A minibinder against a MalT-like TPR domain protein from Paenibacillus

A tryptophan on one helix of the target was the most distinctive residue of this site, its broad ring offering a platform to several binder side chains. The target was a MalT-like TPR region domain-containing protein from an unclassified Paenibacillus, possibly just one domain of it, and the binder had 92 residues. All structures and outcomes here were model predictions, not experimental results.

Target sequence: MLPEPKMEWEIASWIASCHANAHMDQEQYGLAKPWAEISLHTRSTGRNTSPLIDLGIICMRLEQHDEAYSYLHQAYELGQERAFQGNPKDVLSYYKEERAKRK

Starting binder: MSKKEEVIEKLEKVKKGEISSAYVLGRKEGGKVILEIGFMNLPEDPNAMELIPVKTIELTLTKKEAKKFLKLLLKKTKHTFPRRHIEAILNN

The two are predicted to dock like this:
């Protein structure tokens, strides 16, 4: 049986995030990106920053810096540094560097 | 083999690509934390919006034990568990 969502957001967003995470673990960021986009668009709440952070990481690894900054900045506006907790430490550092360049 | 050891063994399979993905869910029940760790494969159709279950392991732990185990899981993987789920458990 496919797992029912036991989380606070919709099943589609949850399934999409699992696909994205699986591809990210295999460093297949191009394959991860469309799934992370689905996860973002199907969020049950606009305050859930996880898909924004995931897309930011994916775009950062794909060297799509304008797009990475846009997603990471959205996450930062919603949750500040707390939105980056539990992620590789270089992600917050990268965001801050990109933010400084864009003044 | 203990349930914790089985979770770690299956996470090694996720790292090797032998299992596609995993999730962790937590709930509180009677002063304990119930952790559900599910292992899944991606479907053959690369566009299918579904997951294929492999195994589910449930742990009943004290809050202290659960926090320690979740931190271990985060060290074992970078992206396997949706980070929002682990953070919700750790911070609640």
């Amino acid at each position: 049986m496919l797992p029912e969502p036991k989380m606070e957001w919709e099943i589609a967003s949850w399934i999409a995030s699992c696909h994205a995470n699986a591809h990210m673990d295999q460093e297949q960021y191009g394959l991860a990106k469309p799934w992370a986009e689905i996860s973002l668009h199907t969020r049950s709440t606009g305050r859930n920053t996880s898909p924004l952070i995931d897309l930011g990481i994916i775009c950062m690894r794909l060297e799509q810096h304008d797009e990475a900054y846009s997603y990471l900045h959205q996450a930062y506006e919603l949750g500040q540094e707390r939105a980056f907790q539990g992620n590789p430490k270089d992600v917050l550092s990268y965001y801050k560097e990109e933010r400084a360049k864009r003044k | 083999m203990s349930k914790k050891e089985e979770v770690i063994e299956k996470l090694e399979k996720v790292k090797k690509g032998e299992i596609s993905s995993a999730y962790v869910l937590g709930r509180k029940e009677g002063g304990k934390v119930i952790l559900e760790i599910g292992f899944m494969n991606l479907p053959e159709d690369p566009n299918a919006m579904e997951l294929i279950p492999v195994k589910t392991i449930e742990l009943t732990l004290t809050k202290k034990e659960a926090k320690k185990f979740l931190k271990l899981l985060l060290k074992k993987t970078k992206h396997t568990f949706p980070r929002r789920h682990i953070e919700a458990i750790l911070n609640n």

At the start, binder Tyr23, Leu51 and His85 rested against that tryptophan, Trp14. Binder Leu42 and Pro43 covered target His19, while His79 and Thr80 hydrogen-bonded to target Asp25. Each step edited the parent, meaning the best design so far, and was compared with it. Edits name binder positions.

The first step was S20F, at a serine in the binder's first strand that grazed target Ala22. With S20F, the predicted complex seemed far more loosely bound. No reliable pose emerged, perhaps because a phenyl ring needed more room than the serine had occupied.

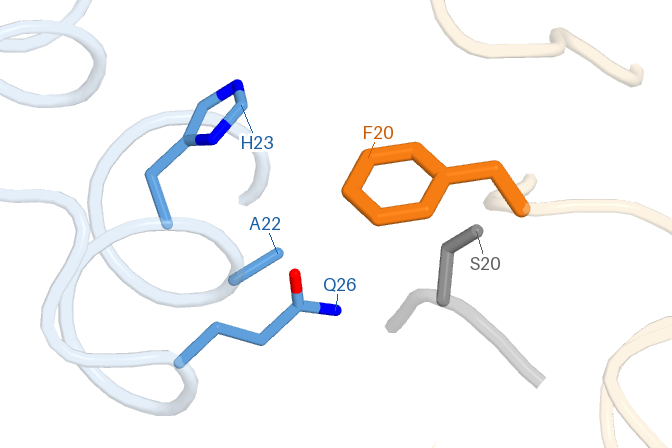
S20F near target Ala22, His23 and Gln26, with the old side chain gray, the new one orange and target residues blue. These views use one predicted model apiece and draw its polar contacts as dashes; some don't hold up in repeat predictions, and the text doesn't count them.

E87A replaced a glutamate in the binder's third helix that brushed target Gln85. Predicted affinity was far lower than the parent's. The variant could not be placed with confidence; alanine may have been too short to reach the target's loop.

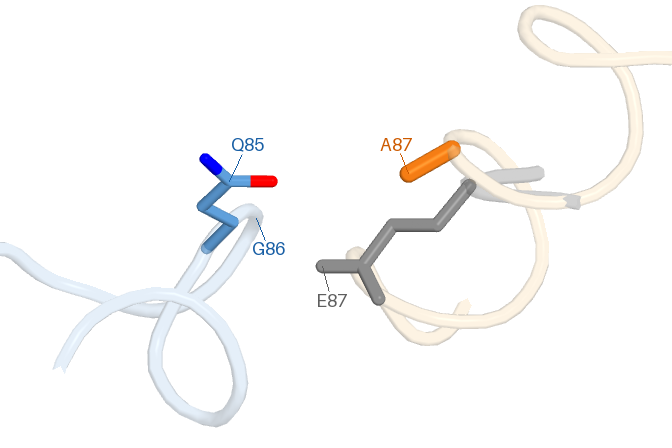
E87A, overlaid on the parent's pose, with target Gln85 and Gly86.

R83E reversed the charge of an arginine in the same helix that lay against target Gly86. The bottom line was much poorer predicted binding. The pose became uncertain, possibly because the new acid was unwelcome near target Asp54.

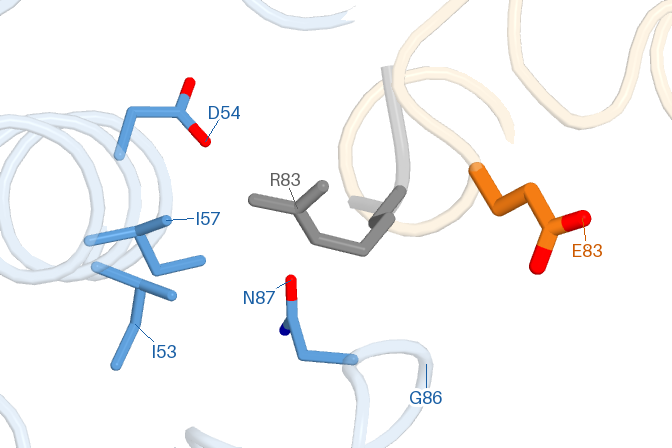
R83E with target Asp54, Gly86 and Asn87.

M49G removed a loop methionine's side chain, which nestled against target Ile15 and Trp35. The variant was predicted to lose much of its affinity. It had no dependable pose. Glycine presumably left that hydrophobic patch uncovered and made the loop floppier.

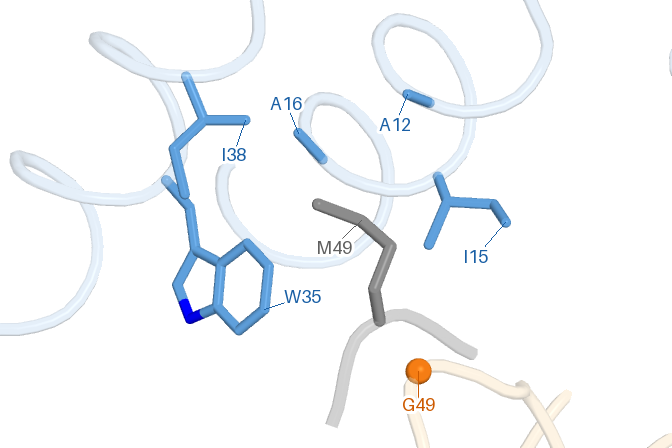
M49G, overlaid on the parent's pose, with target Ile15, Trp35 and Ile38.

R84N shortened a third-helix arginine that leaned on target Ser50. With this edit, the modelled complex looked much more weakly held. Its arrangement was unresolved, and asparagine probably lacked the reach and charge to suit the polar surface around target Ser50 and Asp54.

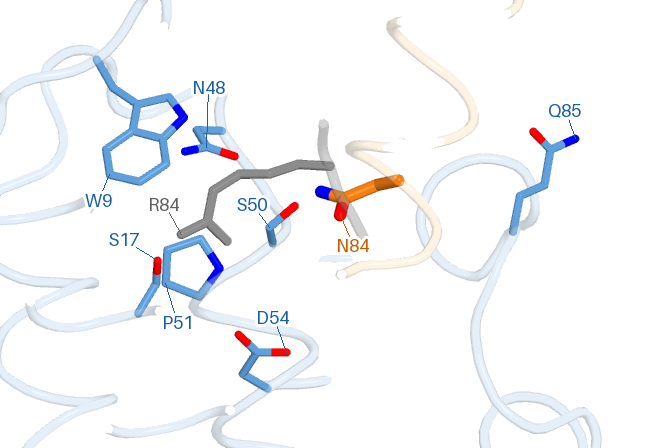
R84N, overlaid on the parent's pose, with target Ser50 and Asp54.

R84S put serine in place of that arginine, again at the contact with target Ser50. Computed affinity came out far below the parent's. No trustworthy pose was found here either, suggesting that a short, neutral polar group could not stand in for arginine.

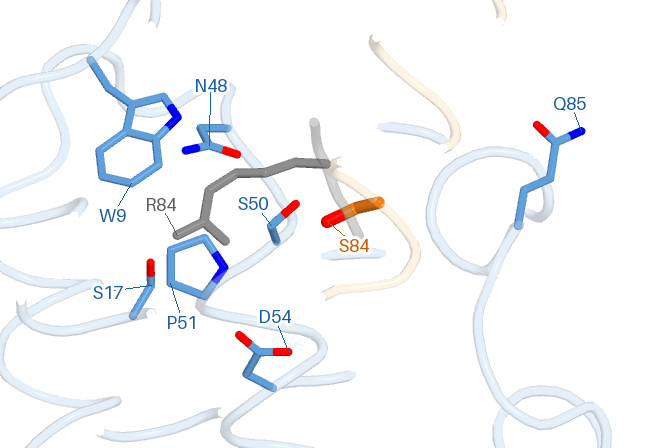
R84S, overlaid on the parent's pose, with target Ser50 and Asp54.

K15Q neutralized a lysine in the binder's first helix that only skimmed target Gln26. The net result was far poorer predicted binding. The binder had no clear placement, and so marginal a contact did not explain the loss.

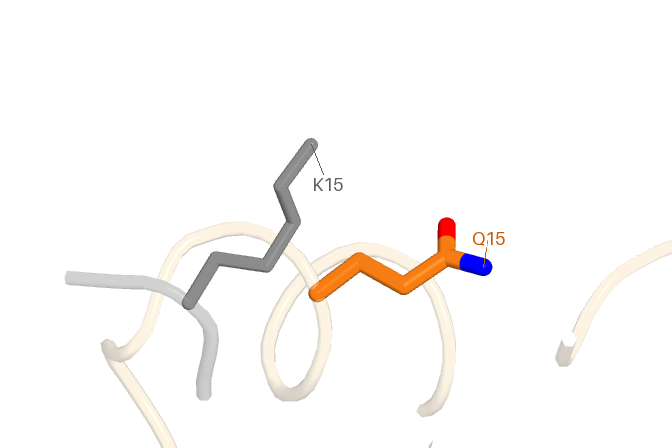
K15Q, with no target residue close enough to be drawn.

G17N added a side chain at a loop glycine in faint contact with target Gln26. The variant was expected to give up a great deal of affinity. It did not settle into a credible pose. Glycine tolerates backbone angles that other residues find costly, and this loop may have needed that freedom.

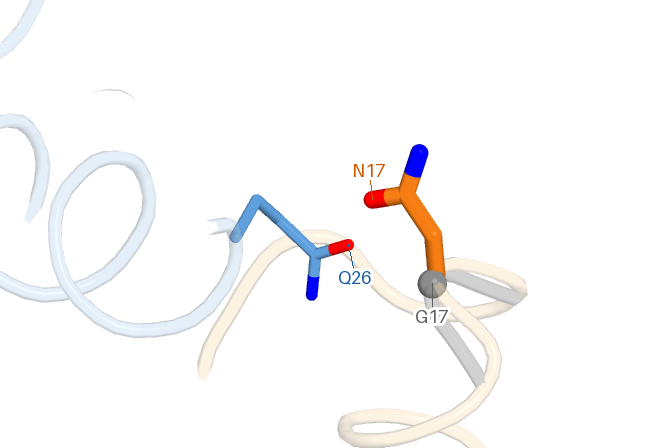
G17N, overlaid on the parent's pose, with target Gln26.

L51H changed a loop leucine that sat against target Trp14, Ile15 and Cys18. With L51H, the predicted association seemed far looser. The pose was undetermined; a flat, polar imidazole was probably a poor substitute for leucine on this greasy patch.

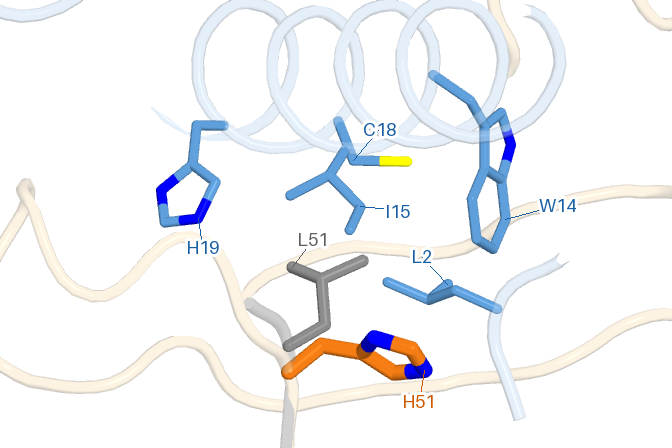
L51H with target Trp14, Ile15 and Cys18.

E50Y altered the adjacent glutamate, whose backbone hydrogen-bonded to target His19. Predicted affinity was much lower than the parent's. No convincing pose remained. Tyrosine could in principle make the same backbone bond, so its bulk or the lost charge may have disturbed the loop.

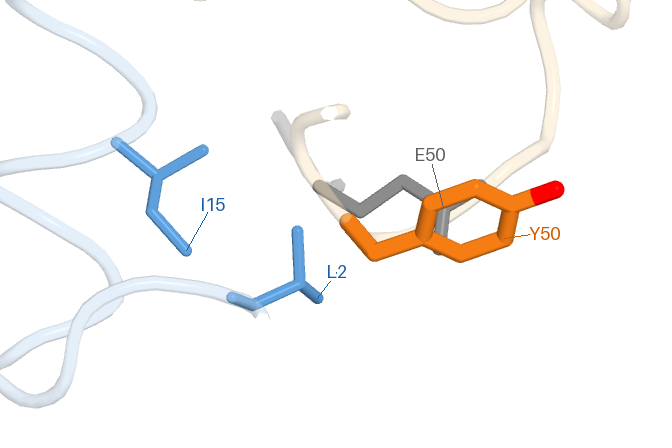
E50Y, overlaid on the parent's pose, with target Leu2 and Ile15.

T80S removed a methyl group from a third-helix threonine that hydrogen-bonded to target Asp25 through both backbone and side chain. The upshot was improved predicted binding, and the variant became the parent.

The pose shifted, leaving Ser80 only lightly touching Asp25. Binder His79 lost its backbone bonds to target Asn21 and Asp25 and its packing on Met24. In exchange, binder Glu87 settled against target Gly86, and binder Asn91 hydrogen-bonded to target Gln85. The smaller residue may have let the helix seat better against the target's loop.

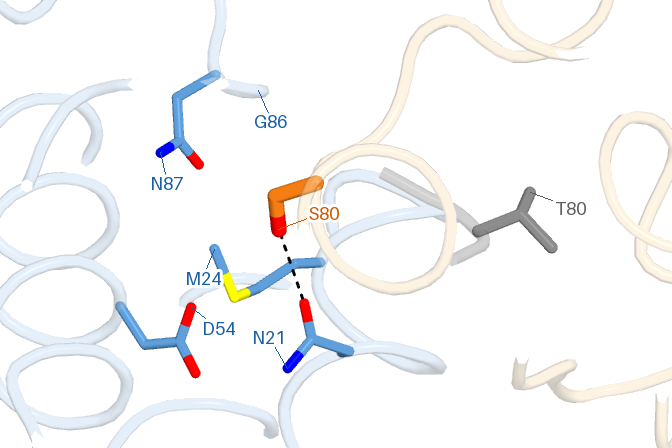
T80S, with the old binder overlaid on the new pose, near target Asn21, Met24 and Asn87.

E87D shortened the glutamate that now lay on target Gly86. The variant was predicted to lose affinity. Asp87 merely brushed target Arg82 and Gln85, and the bond from binder Asn91 to Gln85 disappeared. Since the charge was unchanged, reach seemed to matter, as it had with alanine.

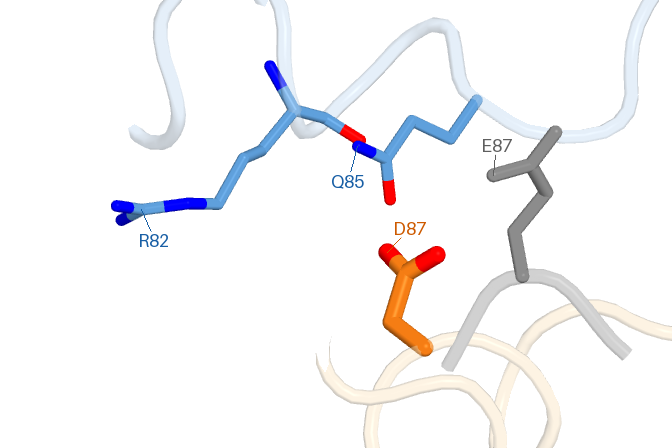
E87D, with the old binder overlaid on the new pose, near target Arg82 and Gln85.

M40V replaced a second-strand methionine that rested on target Trp14 in this parent. With M40V, the modelled complex seemed about as tightly bound. Val40 made no lasting target contact, but binder Ser21 packed against target Cys18 and hydrogen-bonded to its backbone, perhaps offsetting the loss. The edit was not kept.

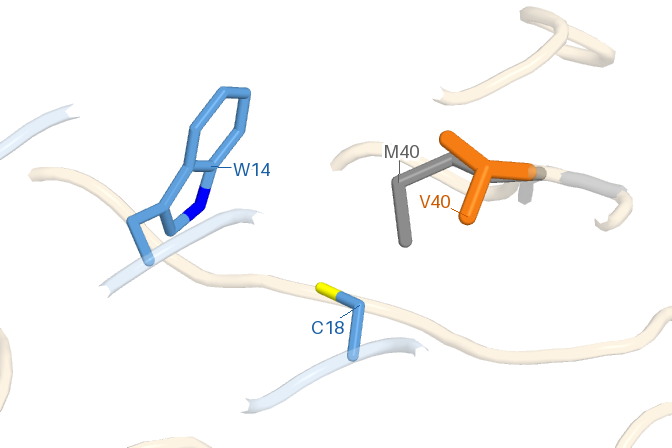
M40V with target Trp14 and Cys18.

S80Y put an aromatic ring in place of the serine that grazed target Asp25. Computed affinity was far lower than the parent's. The variant lacked a reliable pose. Serine, threonine and tyrosine all carry a hydroxyl, so their order suggested that space here was tight.

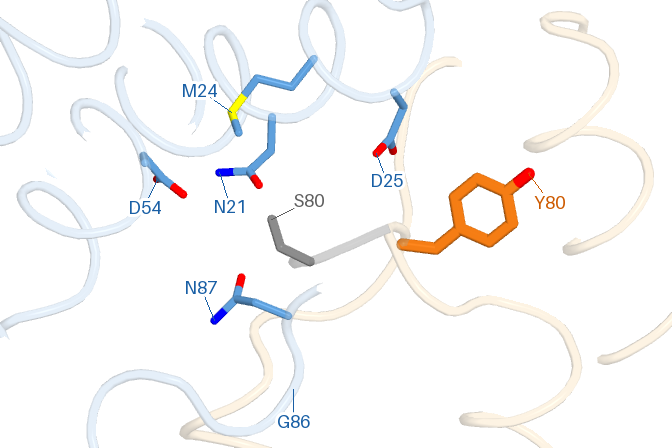
S80Y, overlaid on the parent's pose, with target Asn21, Asp25 and Asn87.

E87Y exchanged the glutamate lying on target Gly86 for tyrosine. The bottom line was better predicted binding, and this variant became the parent, carrying T80S+E87Y.

Tyr87 spread over both target Gln85 and Gly86. Binder His79 gained a hydrogen bond to target Asp25, and binder Ser80 packed against and hydrogen-bonded to target Asn87. Glycine leaves the backbone exposed, so a flat ring could plausibly cover this loop better than glutamate, and much better than the short alanine or aspartate.

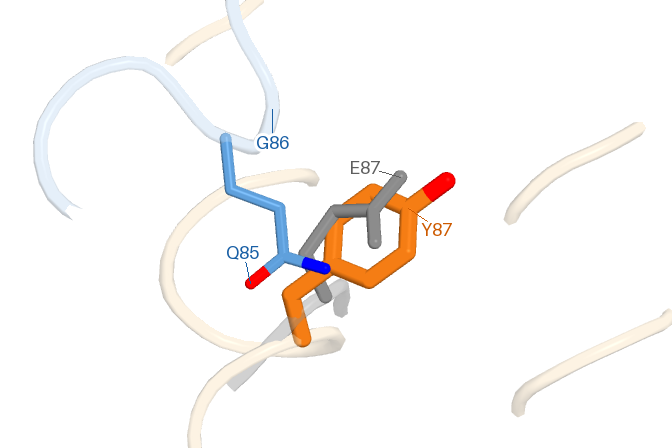
E87Y with target Gln85 and Gly86.

G17D placed an acid at the loop glycine that skimmed target Gln26. The variant was predicted to lose affinity heavily. Asp17 still only skimmed Gln26, while binder Ser80 lost its hydrogen bond and packing with target Asn87. Together with the asparagine result, this hinted that a side chain here disturbed the binder's shape or seating.

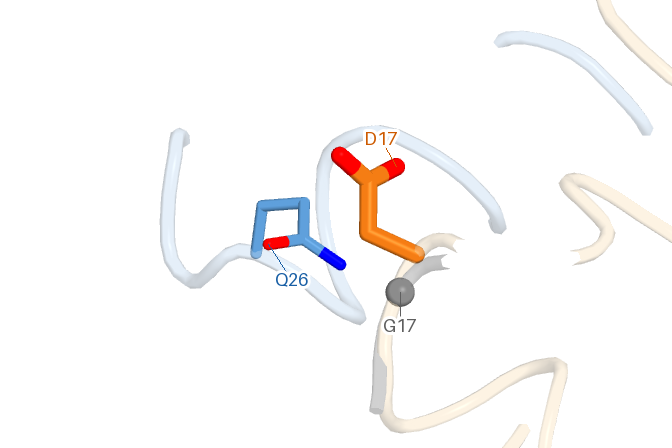
G17D with target Gln26.

N91T changed an asparagine near the end of the third helix that lay against target Arg82 and hydrogen-bonded to Gln85. With N91T, the predicted complex looked far less tightly bound. No firm pose was obtained. The short, branched threonine probably could not reproduce the amide's bond.

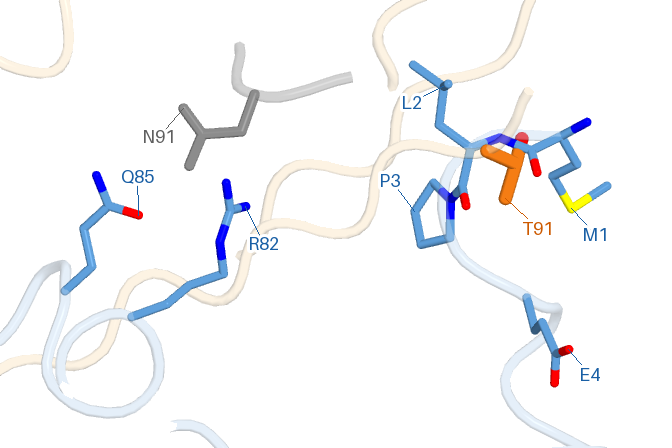
N91T, overlaid on the parent's pose, with target Arg82 and Gln85.

G26A added a methyl group to a first-strand glycine with no persistent target contact. Predicted affinity was lower than the parent's. Ala26 had no persistent contact either, so the interface did not explain the drop; crowding within the binder was one possibility.

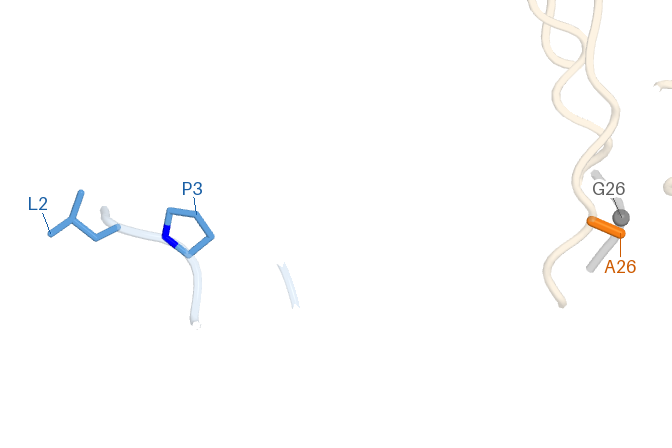
G26A with target Leu2 and Pro3.

The best design overall was T80S+E87Y, which had a confidently modelled interface and far better predicted binding than the start.

Final binder: MSKKEEVIEKLEKVKKGEISSAYVLGRKEGGKVILEIGFMNLPEDPNAMELIPVKTIELTLTKKEAKKFLKLLLKKTKHSFPRRHIYAILNN

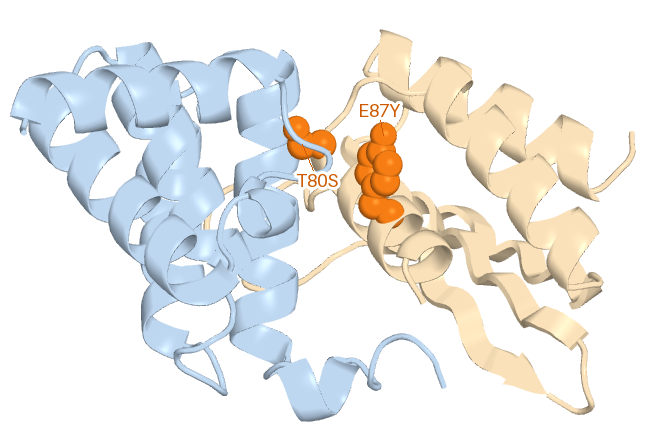
The whole final complex, with the target pale blue, the binder pale orange and the side chains that differ from the start as orange spheres.

The predictions favored hydrophobic cover for target Trp14, Ile15, Cys18 and Trp35, supplied by binder Met49 and Leu51 together with the rings of Tyr23, Phe81 and His85. Binder Leu42 and Pro43 covered target His19, which also bonded to the backbone of Glu50. Of these positions, only 49, 50 and 51 were tested, and each preferred its original residue.

Along the binder's third helix, the predictions favored a small serine at 80 for target Asn87, arginine at 83 over Gly86, tyrosine at 87 across Gln85 and Gly86, and asparagine at 91 for Arg82 and Gln85. They also favored arginine at 84, which in the final design formed a salt bridge with target Asp54 and hydrogen-bonded to Asn21 and Asn87. Just before that helix, binder His79 held target Asp25.

The changes to avoid, by the same predictions, were bulky rings at binder positions 20, 50 and 80, short side chains at 49, 84 and 87, a polar ring at 51, an acid at 83 and threonine at 91. Binder Lys15, Gly17 and Gly26 were best left alone, although they made little or no contact with the target.